The target is acetate--CoA ligase.

Target sequence: MLVTQGYYDTMDAGYMDEEGYIYVMSRVDDVINVAGHRISAGAIEESVLSHGTVADCAVVGKEDPLKGHVPLALCVLKKDISTTEEQVLEEIVKHVRQSIGPVAAFRKAVFVKQLPKTRSGKIPRSALSALVNGKPYKVSPTIEDPSIFGHIEEMLKQAL

Starting minibinder sequence: GLSEYEYYDVLFDMLDIAREYNLTYEEAMALAERVFRELPGGSPEEIKRAFERLARAYVRRRQ

Backbone model:
């Protein structure tokens, strides 16, 4: 069992649960400021990943004129699921609200075929954040397949 | 009153309404504070309806 803190309440930005697992969530780009509340993108990712149909997930902050930012999940679904994307969205939104709270303002996911990763397996969240917000970004030469950014951009235009 | 869960749901819904009326953050929070003061025992739906009425009236006077 994993328990995550849904928003950021210390400068150190980490904690240990009762089972001894350590959660370190506090790179600067891990924090989404939702109307003055500091919310961990990683905590939302862990909650979304607990859903049996989700294969991979990256959460970034999408700019909002009044809330500052709101979280947006880019989700990859497992193959051969019987549930619809709409039902998966409803279920992950409910789970995040229960595990972290409505303060997270998590209401939206975009379902993508894959997430870009470096050769070491890291998701380039700063580049994804810029892409989601329509800002210039560079694709690091360490990214295995840079064409994934174009596919995500197309999905964002249809969903947003 | 509102539970803690209800409070954030209502607040974020009011900010979504405020965006539709092109309110600034300060305008939205001032109207929200007024609604909470005028409806201290209001349900989430009563508060949101009152907020939208105030937002609409506010924008009309601003024009």
């Amino acid at each position: 069992m994993l328990v995550t803190q849904g928003y950021y309440d210390t400068m150190d930005a980490g904690y240990m649960d009762e089972e001894g697992y350590i959660y370190v969530m506090s790179r600067v780009d891990d924090v989404i400021n939702v109307a003055g509340h500091r919310i961990s993108a990683g905590a939302i990712e862990e909650s979304v990943l607990s859903h049996g149909t989700v294969a991979d997930c990256a959460v970034v902050g999408k700019e909002d004129p009044l809330k500052g930012h709101v979280p947006l999940a880019l989700c990859v679904l497992k193959k051969d699921i019987s549930t619809t994307e709409e039902q998966v969205l409803e279920e992950i939104v409910k789970h995040v609200r229960q595990s972290i709270g409505p303060v997270a303002a998590f209401r939206k996911a975009v379902f993508v075929k894959q997430l870009p990763k470096t050769r070491s397996g890291k998701i380039p969240r700063s580049a994804l954040s810029a892409l989601v917000n329509g800002k210039p970004y560079k694709v690091s030469p360490t990214i295995e397949d840079p064409s994934i950014f174009g596919h995500i951009e197309e999905m964002l235009k249809q969903a947003l | 009153g509102l539970s803690e869960y209800e409070y954030y749901d209502v607040l974020f819904d009011m900010l979504d309404i405020a965006r539709e009326y092109n309110l600034t953050y300060e305008e939205a929070m001032a109207l929200a504070e007024r609604v909470f003061r005028e409806l201290p025992g209001g349900s989430p739906e009563e508060i949101k309806r009152a907020f939208e009425r105030l937002a609409r009236a506010y924008v009309r006077r601003r024009q």

All structures and binding outcomes described here are predictions drawn from computed models of the interface, not measurements.

## Trial 1: Ala18 and Thr24

The binder receives valine in place of Ala18, in helix 1, and isoleucine in place of Thr24, in the following loop. The starting design, which is the current lead, has no reliable placement on the target, so its residues have no assignable contacts. The predicted effect is negative. The variant cannot be placed reliably either, leaving the cause unknown.

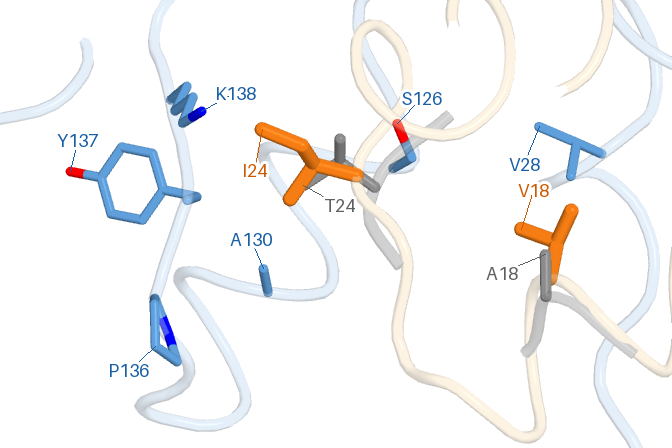
Binder positions 18 and 24, with the old alanine and threonine (gray) overlaid on the new valine and isoleucine (orange), near target residues (blue) including Val28, Pro136 and Tyr137. These views use one predicted model apiece and draw its polar contacts as dashes; some don't hold up in repeat predictions, and the text doesn't count them.

## Trial 2: Phe12 and Ala18

Helix 1 of the binder takes valine in place of Phe12 and methionine in place of Ala18. The modelled interaction gets weaker. With the binding mode still unresolved, neither mutation can be singled out.

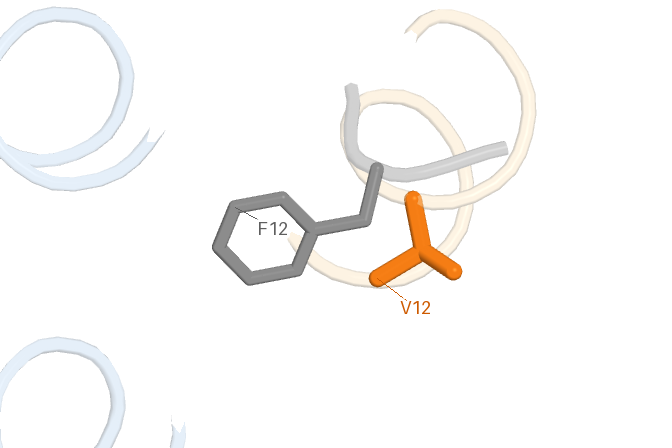
Valine in place of binder Phe12, with the old binder overlaid and no target residue close enough to draw.

## Trial 3: Tyr8 and Asp16

This trial puts threonine in place of Tyr8 and alanine in place of Asp16 on the same binder helix. The pair has a negative predicted effect. An aromatic ring and a charge are gone, but no dependable structure ties either loss to the result.

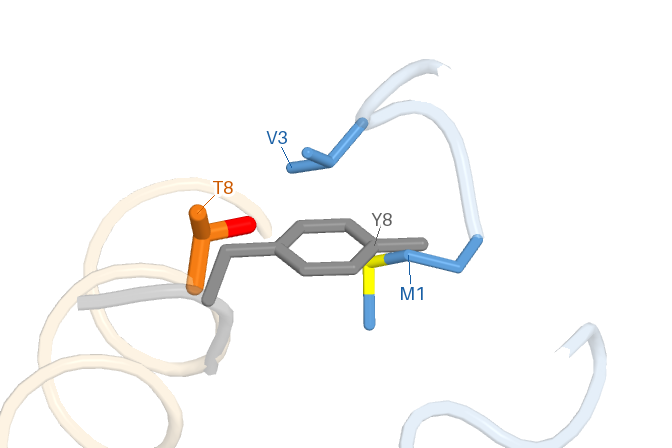
Threonine in place of binder Tyr8, in an overlay with target Met1 and Val3.

## Trial 4: Leu15 and Thr24

The binder mutations are arginine in place of Leu15, in helix 1, and leucine in place of the loop residue Thr24. Relative to the current lead, the modelled interaction weakens. The docking is too uncertain to suggest why.

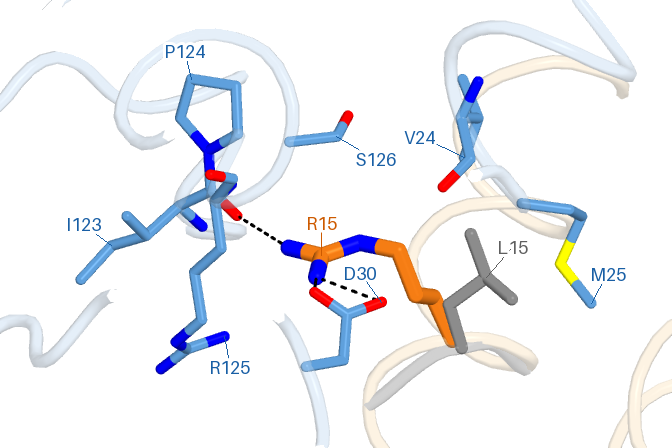
Arginine in place of binder Leu15, in an overlay with target residues including Met25, Asp30 and Arg125.

## Trial 5: Asp13 and Asp16

Glutamate in place of Asp13 lengthens one acidic side chain on binder helix 1, while asparagine in place of Asp16 neutralizes another. The predicted effect is negative, and there are no trustworthy contacts to interpret.

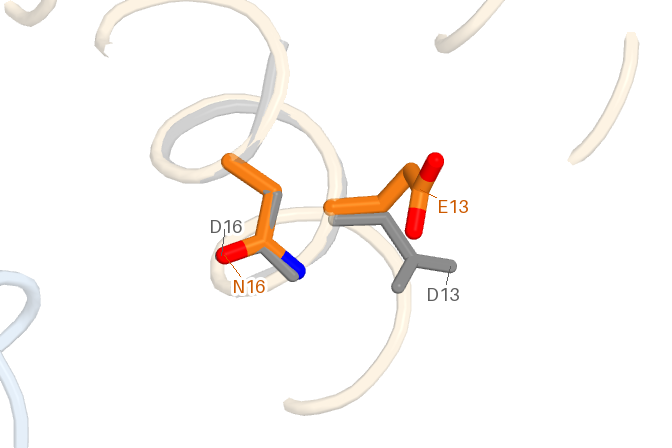
Glutamate and asparagine overlaid on binder Asp13 and Asp16, with no target residue in range.

## Trial 6: Asp9

Glutamine in place of Asp9 removes a charge from binder helix 1. The modelled interaction becomes weaker, with the binder's position still undetermined. The starting design remains the current lead.

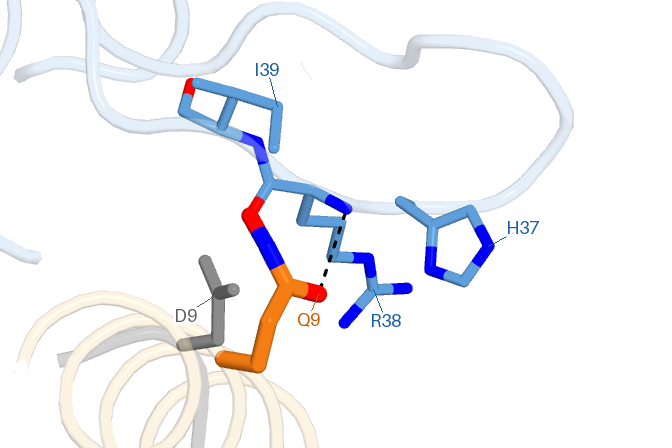
Glutamine in place of binder Asp9, in an overlay with target His37, Arg38 and Ile39.

## Trial 7: Glu4 and Phe12

Binder helix 1 receives tyrosine in place of Glu4 and tyrosine in place of Phe12, neither of which has assignable contacts. The predicted effect is positive, and the variant becomes the current lead.

The binder now adopts a well-defined position. Its Tyr4 rests against target Pro102, while its Tyr12 contacts target Val34, Lys67, Val103 and Ala105 and forms a hydrogen bond to the Val103 backbone. Tyrosine keeps the ring of phenylalanine and adds a hydroxyl, which plausibly fixes the helix in one orientation on this largely nonpolar patch. Aromatic rings also pair well with proline, so either mutation or both may be responsible.

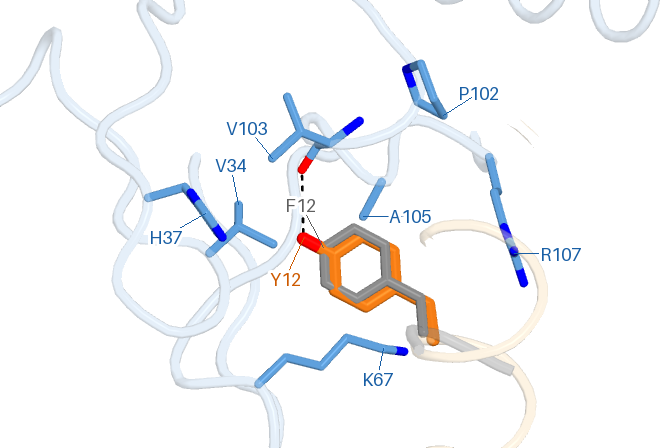
Tyrosine in place of binder Phe12, among target residues including Val34, Lys67, Val103 and Ala105.

## Trial 8: Arg19

The mutation is alanine in place of Arg19, a residue of binder helix 1 that forms a salt bridge with target Asp64 and touches target Pro65. The modelled interaction gets much stronger, and the mutation is carried forward.

Binder Ala19 sits against both Pro65 and Leu66 in the target loop. A methyl group probably lets the helix settle onto this nonpolar surface more comfortably than a long, charged side chain does, outweighing the lost salt bridge.

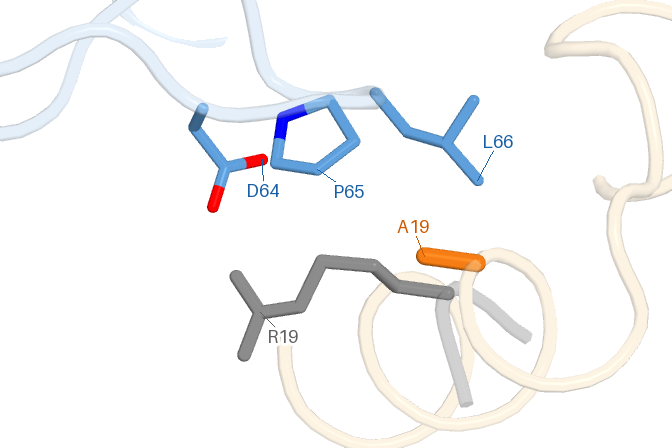
Alanine in place of binder Arg19, beside target Asp64, Pro65 and Leu66.

## Trial 9: Ala28

Helix 2 of the binder takes glutamine in place of Ala28, which has no persistent contact with the target. The predicted effect is strongly negative, so alanine stays. The variant no longer docks in a defined way. Direct contacts do not explain this, although a larger, polar side chain might disturb the packing of the binder's own helices.

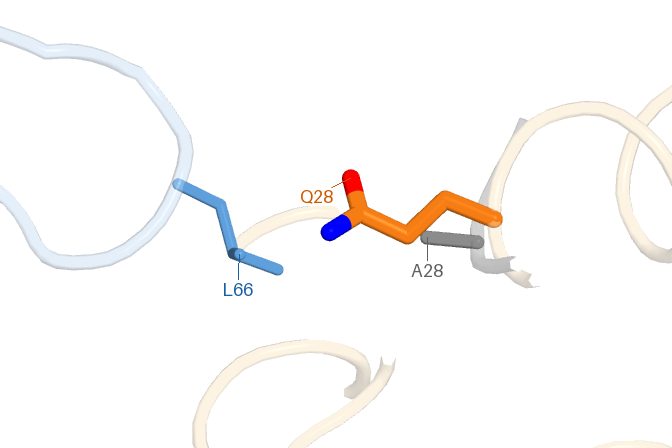
Glutamine in place of binder Ala28, superimposed on the earlier pose with target Leu66.

## Trial 10: Asn22

This trial tests glycine in place of Asn22, a binder loop residue with no stable partner on the target. The modelled interaction is essentially unchanged, and the current lead stands. Glycine does not engage the target either, which may account for the tolerance.

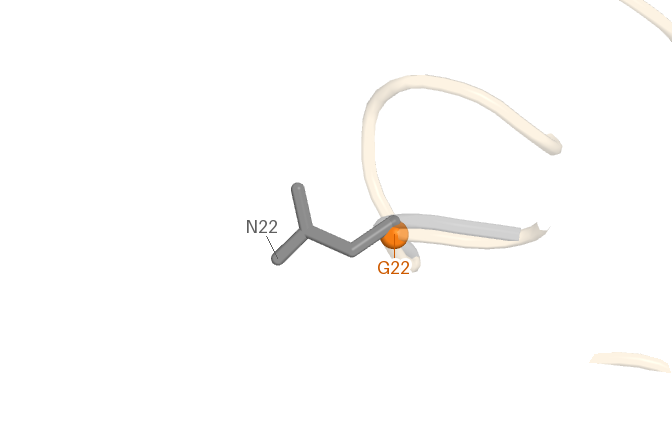
Glycine in place of binder Asn22, in an overlay with no target residue nearby.

## Trial 11: Ala30

The binder carries methionine in place of Ala30, a helix 2 residue outside the interface. The predicted effect is neutral, and the mutation is not kept. Despite its length, methionine finds no lasting contact with the target.

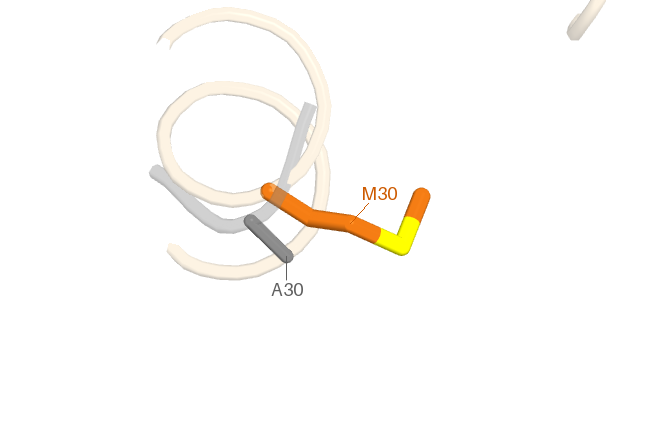
Methionine in place of binder Ala30, with no target residue in view.

## Trial 12: Ser3 and Leu11

The binder receives asparagine in place of Ser3, in its opening loop, and phenylalanine in place of Leu11, in helix 1. Neither original residue touches the target consistently. Together the mutations strengthen the modelled interaction, and both enter the current lead.

Binder Phe11 now reaches target Ala35, whereas binder Asn3 stays out of contact. The larger ring likely extends the nonpolar interface, though its contribution is not tested separately.

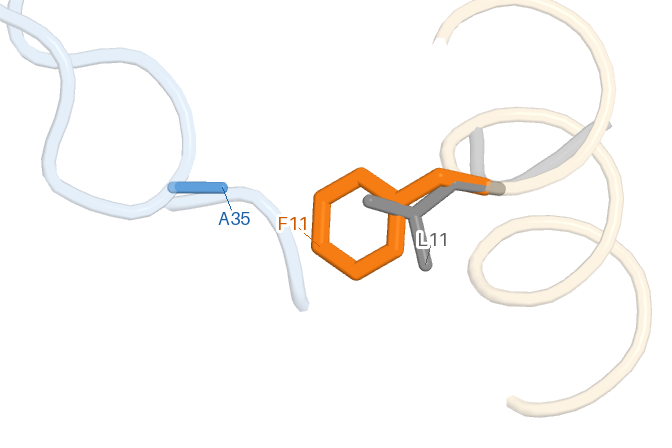
Phenylalanine in place of binder Leu11, next to target Ala35.

## Trial 13: Ala19 and Thr24

The binder mutations are isoleucine in place of Ala19, which lies against target Pro65 and Leu66, and isoleucine in place of Thr24, which grazes Leu66. The modelled interaction gets much weaker, and both are dropped.

Each isoleucine keeps its predecessor's partners, and binder Tyr8 gains a contact with target His37. Extra bulk at binder position 19 may shift the helix into a poorer fit, but an effect of the loop mutation cannot be excluded.

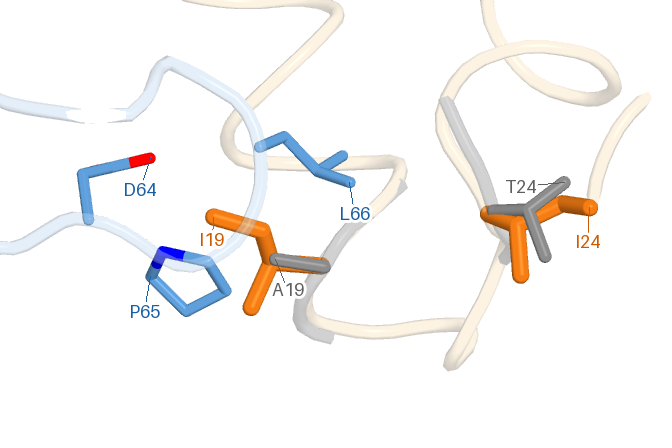
Isoleucines in place of binder Ala19 and Thr24, with target Asp64, Pro65 and Leu66.

## Trial 14: Ala30 and Gly41

Methionine in place of Ala30 is combined with aspartate in place of Gly41, in a binder loop. Both original residues lie outside the interface. There is no appreciable predicted effect, and the current lead is retained. The new side chains likewise make no sustained contact with the target.

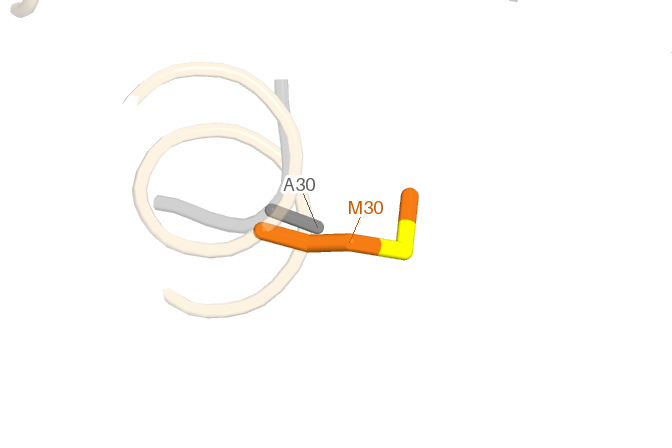
Methionine in place of binder Ala30, with no target residue close enough to show.

## Trial 15: Ala19 and Asn22

The binder takes valine in place of Ala19, the neighbour of target Pro65 and Leu66, and glycine in place of the noncontacting Asn22. The predicted effect is negative, and neither is adopted.

Valine touches the same two target residues, and glycine touches none. Because glycine alone is neutral in trial 10, valine is the likelier cause. Arginine, isoleucine and valine at this position all appear in designs that fare worse than their alanine counterparts, suggesting that space here is tight.

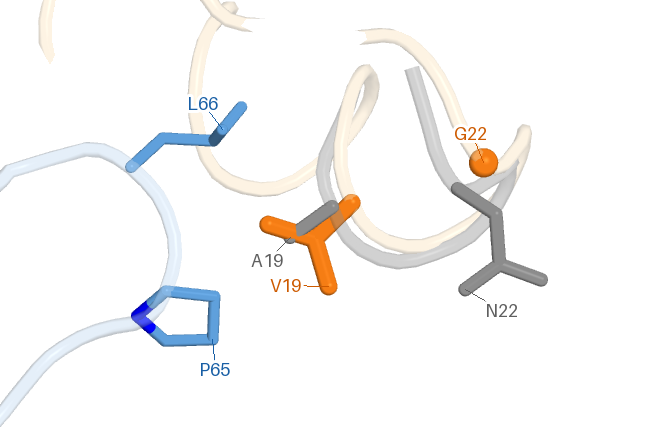
Valine in place of binder Ala19 and glycine in place of binder Asn22, with target Pro65 and Leu66.

## Trial 16: Tyr12 and Asp16

This trial puts valine in place of Tyr12 and arginine in place of Asp16. Binder Tyr12 contacts target Val34, Lys67, Val103 and Ala105 and supplies the backbone hydrogen bond. Binder Asp16 forms salt bridges with target Lys67 and Arg107, while lying near the like-charged target Asp64. The modelled interaction weakens sharply, and the variant is discarded.

The binder loses its defined placement. Valine offers neither ring nor hydroxyl, and arginine would bring a positive charge toward two basic target residues. Either change could explain the loss.

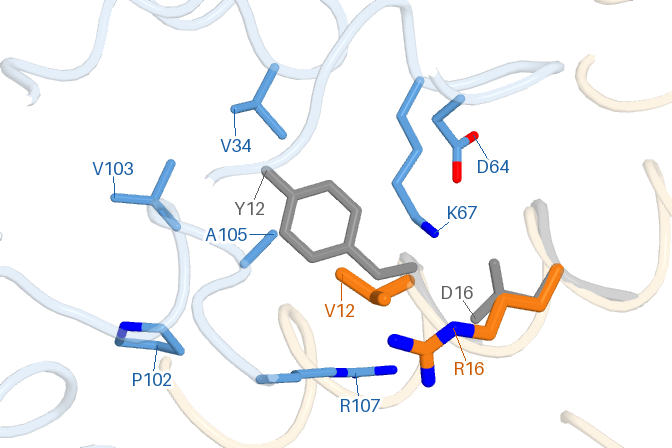
Valine and arginine in place of binder Tyr12 and Asp16, superimposed on the earlier pose with target residues including Asp64, Lys67, Val103 and Arg107.

## Trial 17: Ala18

The mutation is threonine in place of Ala18, a residue of binder helix 1 that only brushes target Leu66. A large negative effect is predicted, and alanine is retained.

Threonine makes fuller contact with target Leu66, but binder Leu15 loses its contact with target Lys67. The branched side chain may displace the helix, and it is also generally less favorable within a helix than alanine.

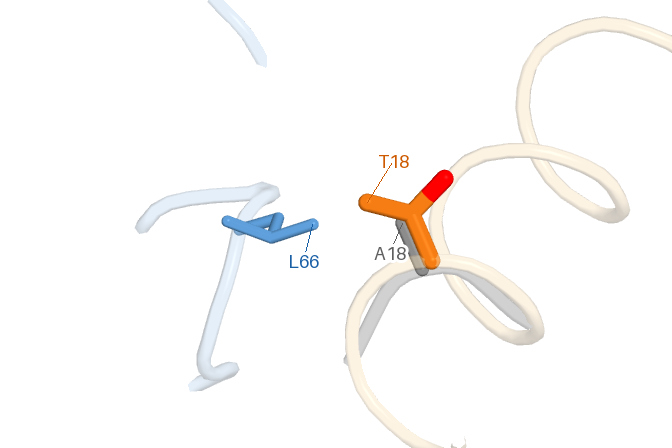
Threonine in place of binder Ala18, beside target Leu66.

## Trial 18: Ile47

Binder helix 3 receives glutamine in place of Ile47, which has no regular contact with the target. The modelled interaction gets weaker, leaving the current lead unchanged. Glutamine is also outside the interface, so the contacts offer no explanation; the loss of a hydrophobic side chain may loosen the binder's fold.

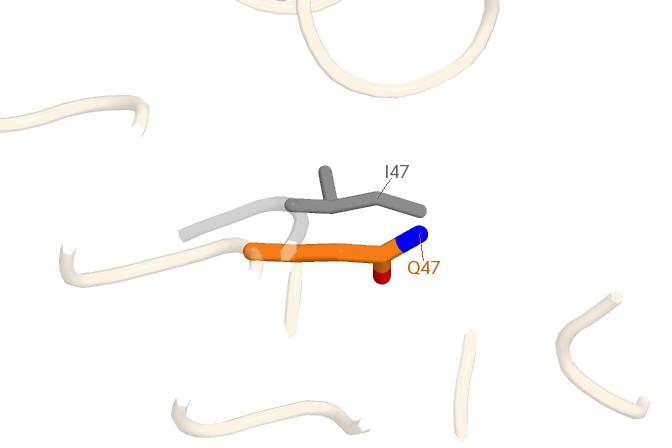
Glutamine in place of binder Ile47, with no target residue nearby.

## The final design and the target's preferences

The best design is the one from trial 12, with a modelled interaction far stronger than at the start and a confidently predicted interface. Its new residues are Asn3, Tyr4, Phe11, Tyr12 and Ala19.

Final sequence: GLNYYEYYDVFYDMLDIAAEYNLTYEEAMALAERVFRELPGGSPEEIKRAFERLARAYVRRRQ

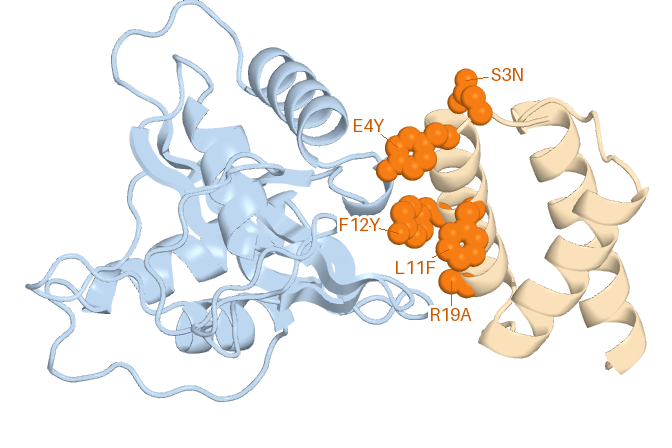
The whole final complex, with the target in pale blue, the binder in pale orange and the side chains that differ from the start as orange spheres.

The predictions favor a binder that meets this target through helix 1, with aromatic side chains along its first half. Binder Tyr4, Tyr5 and Tyr8 gather around target Pro102, and binder Phe11 covers target Ala35. Tyrosine at binder position 12 combines nonpolar packing with a hydrogen bond to the backbone of target Val103. Acidic binder residues line this patch: Asp9 pairs with target Arg97, Asp13 with target Arg107, and Asp16 with target Lys67 and Arg107. Support for these positions comes from modelled contacts and, in some cases, paired mutations, so their individual weights are uncertain.

Against the target loop from Pro65 to Lys67, the favored design presents Leu15 and small side chains at positions 18 and 19, where single mutations give the clearest support for alanine. The predictions disfavor larger or branched residues at those two sites, the joint loss of binder Tyr12 and Asp16, and glutamine at binder positions 28 and 47, even though the latter two lie outside the interface. The mutations tried at binder positions 22, 30 and 41 appear tolerated but bring no predicted gain.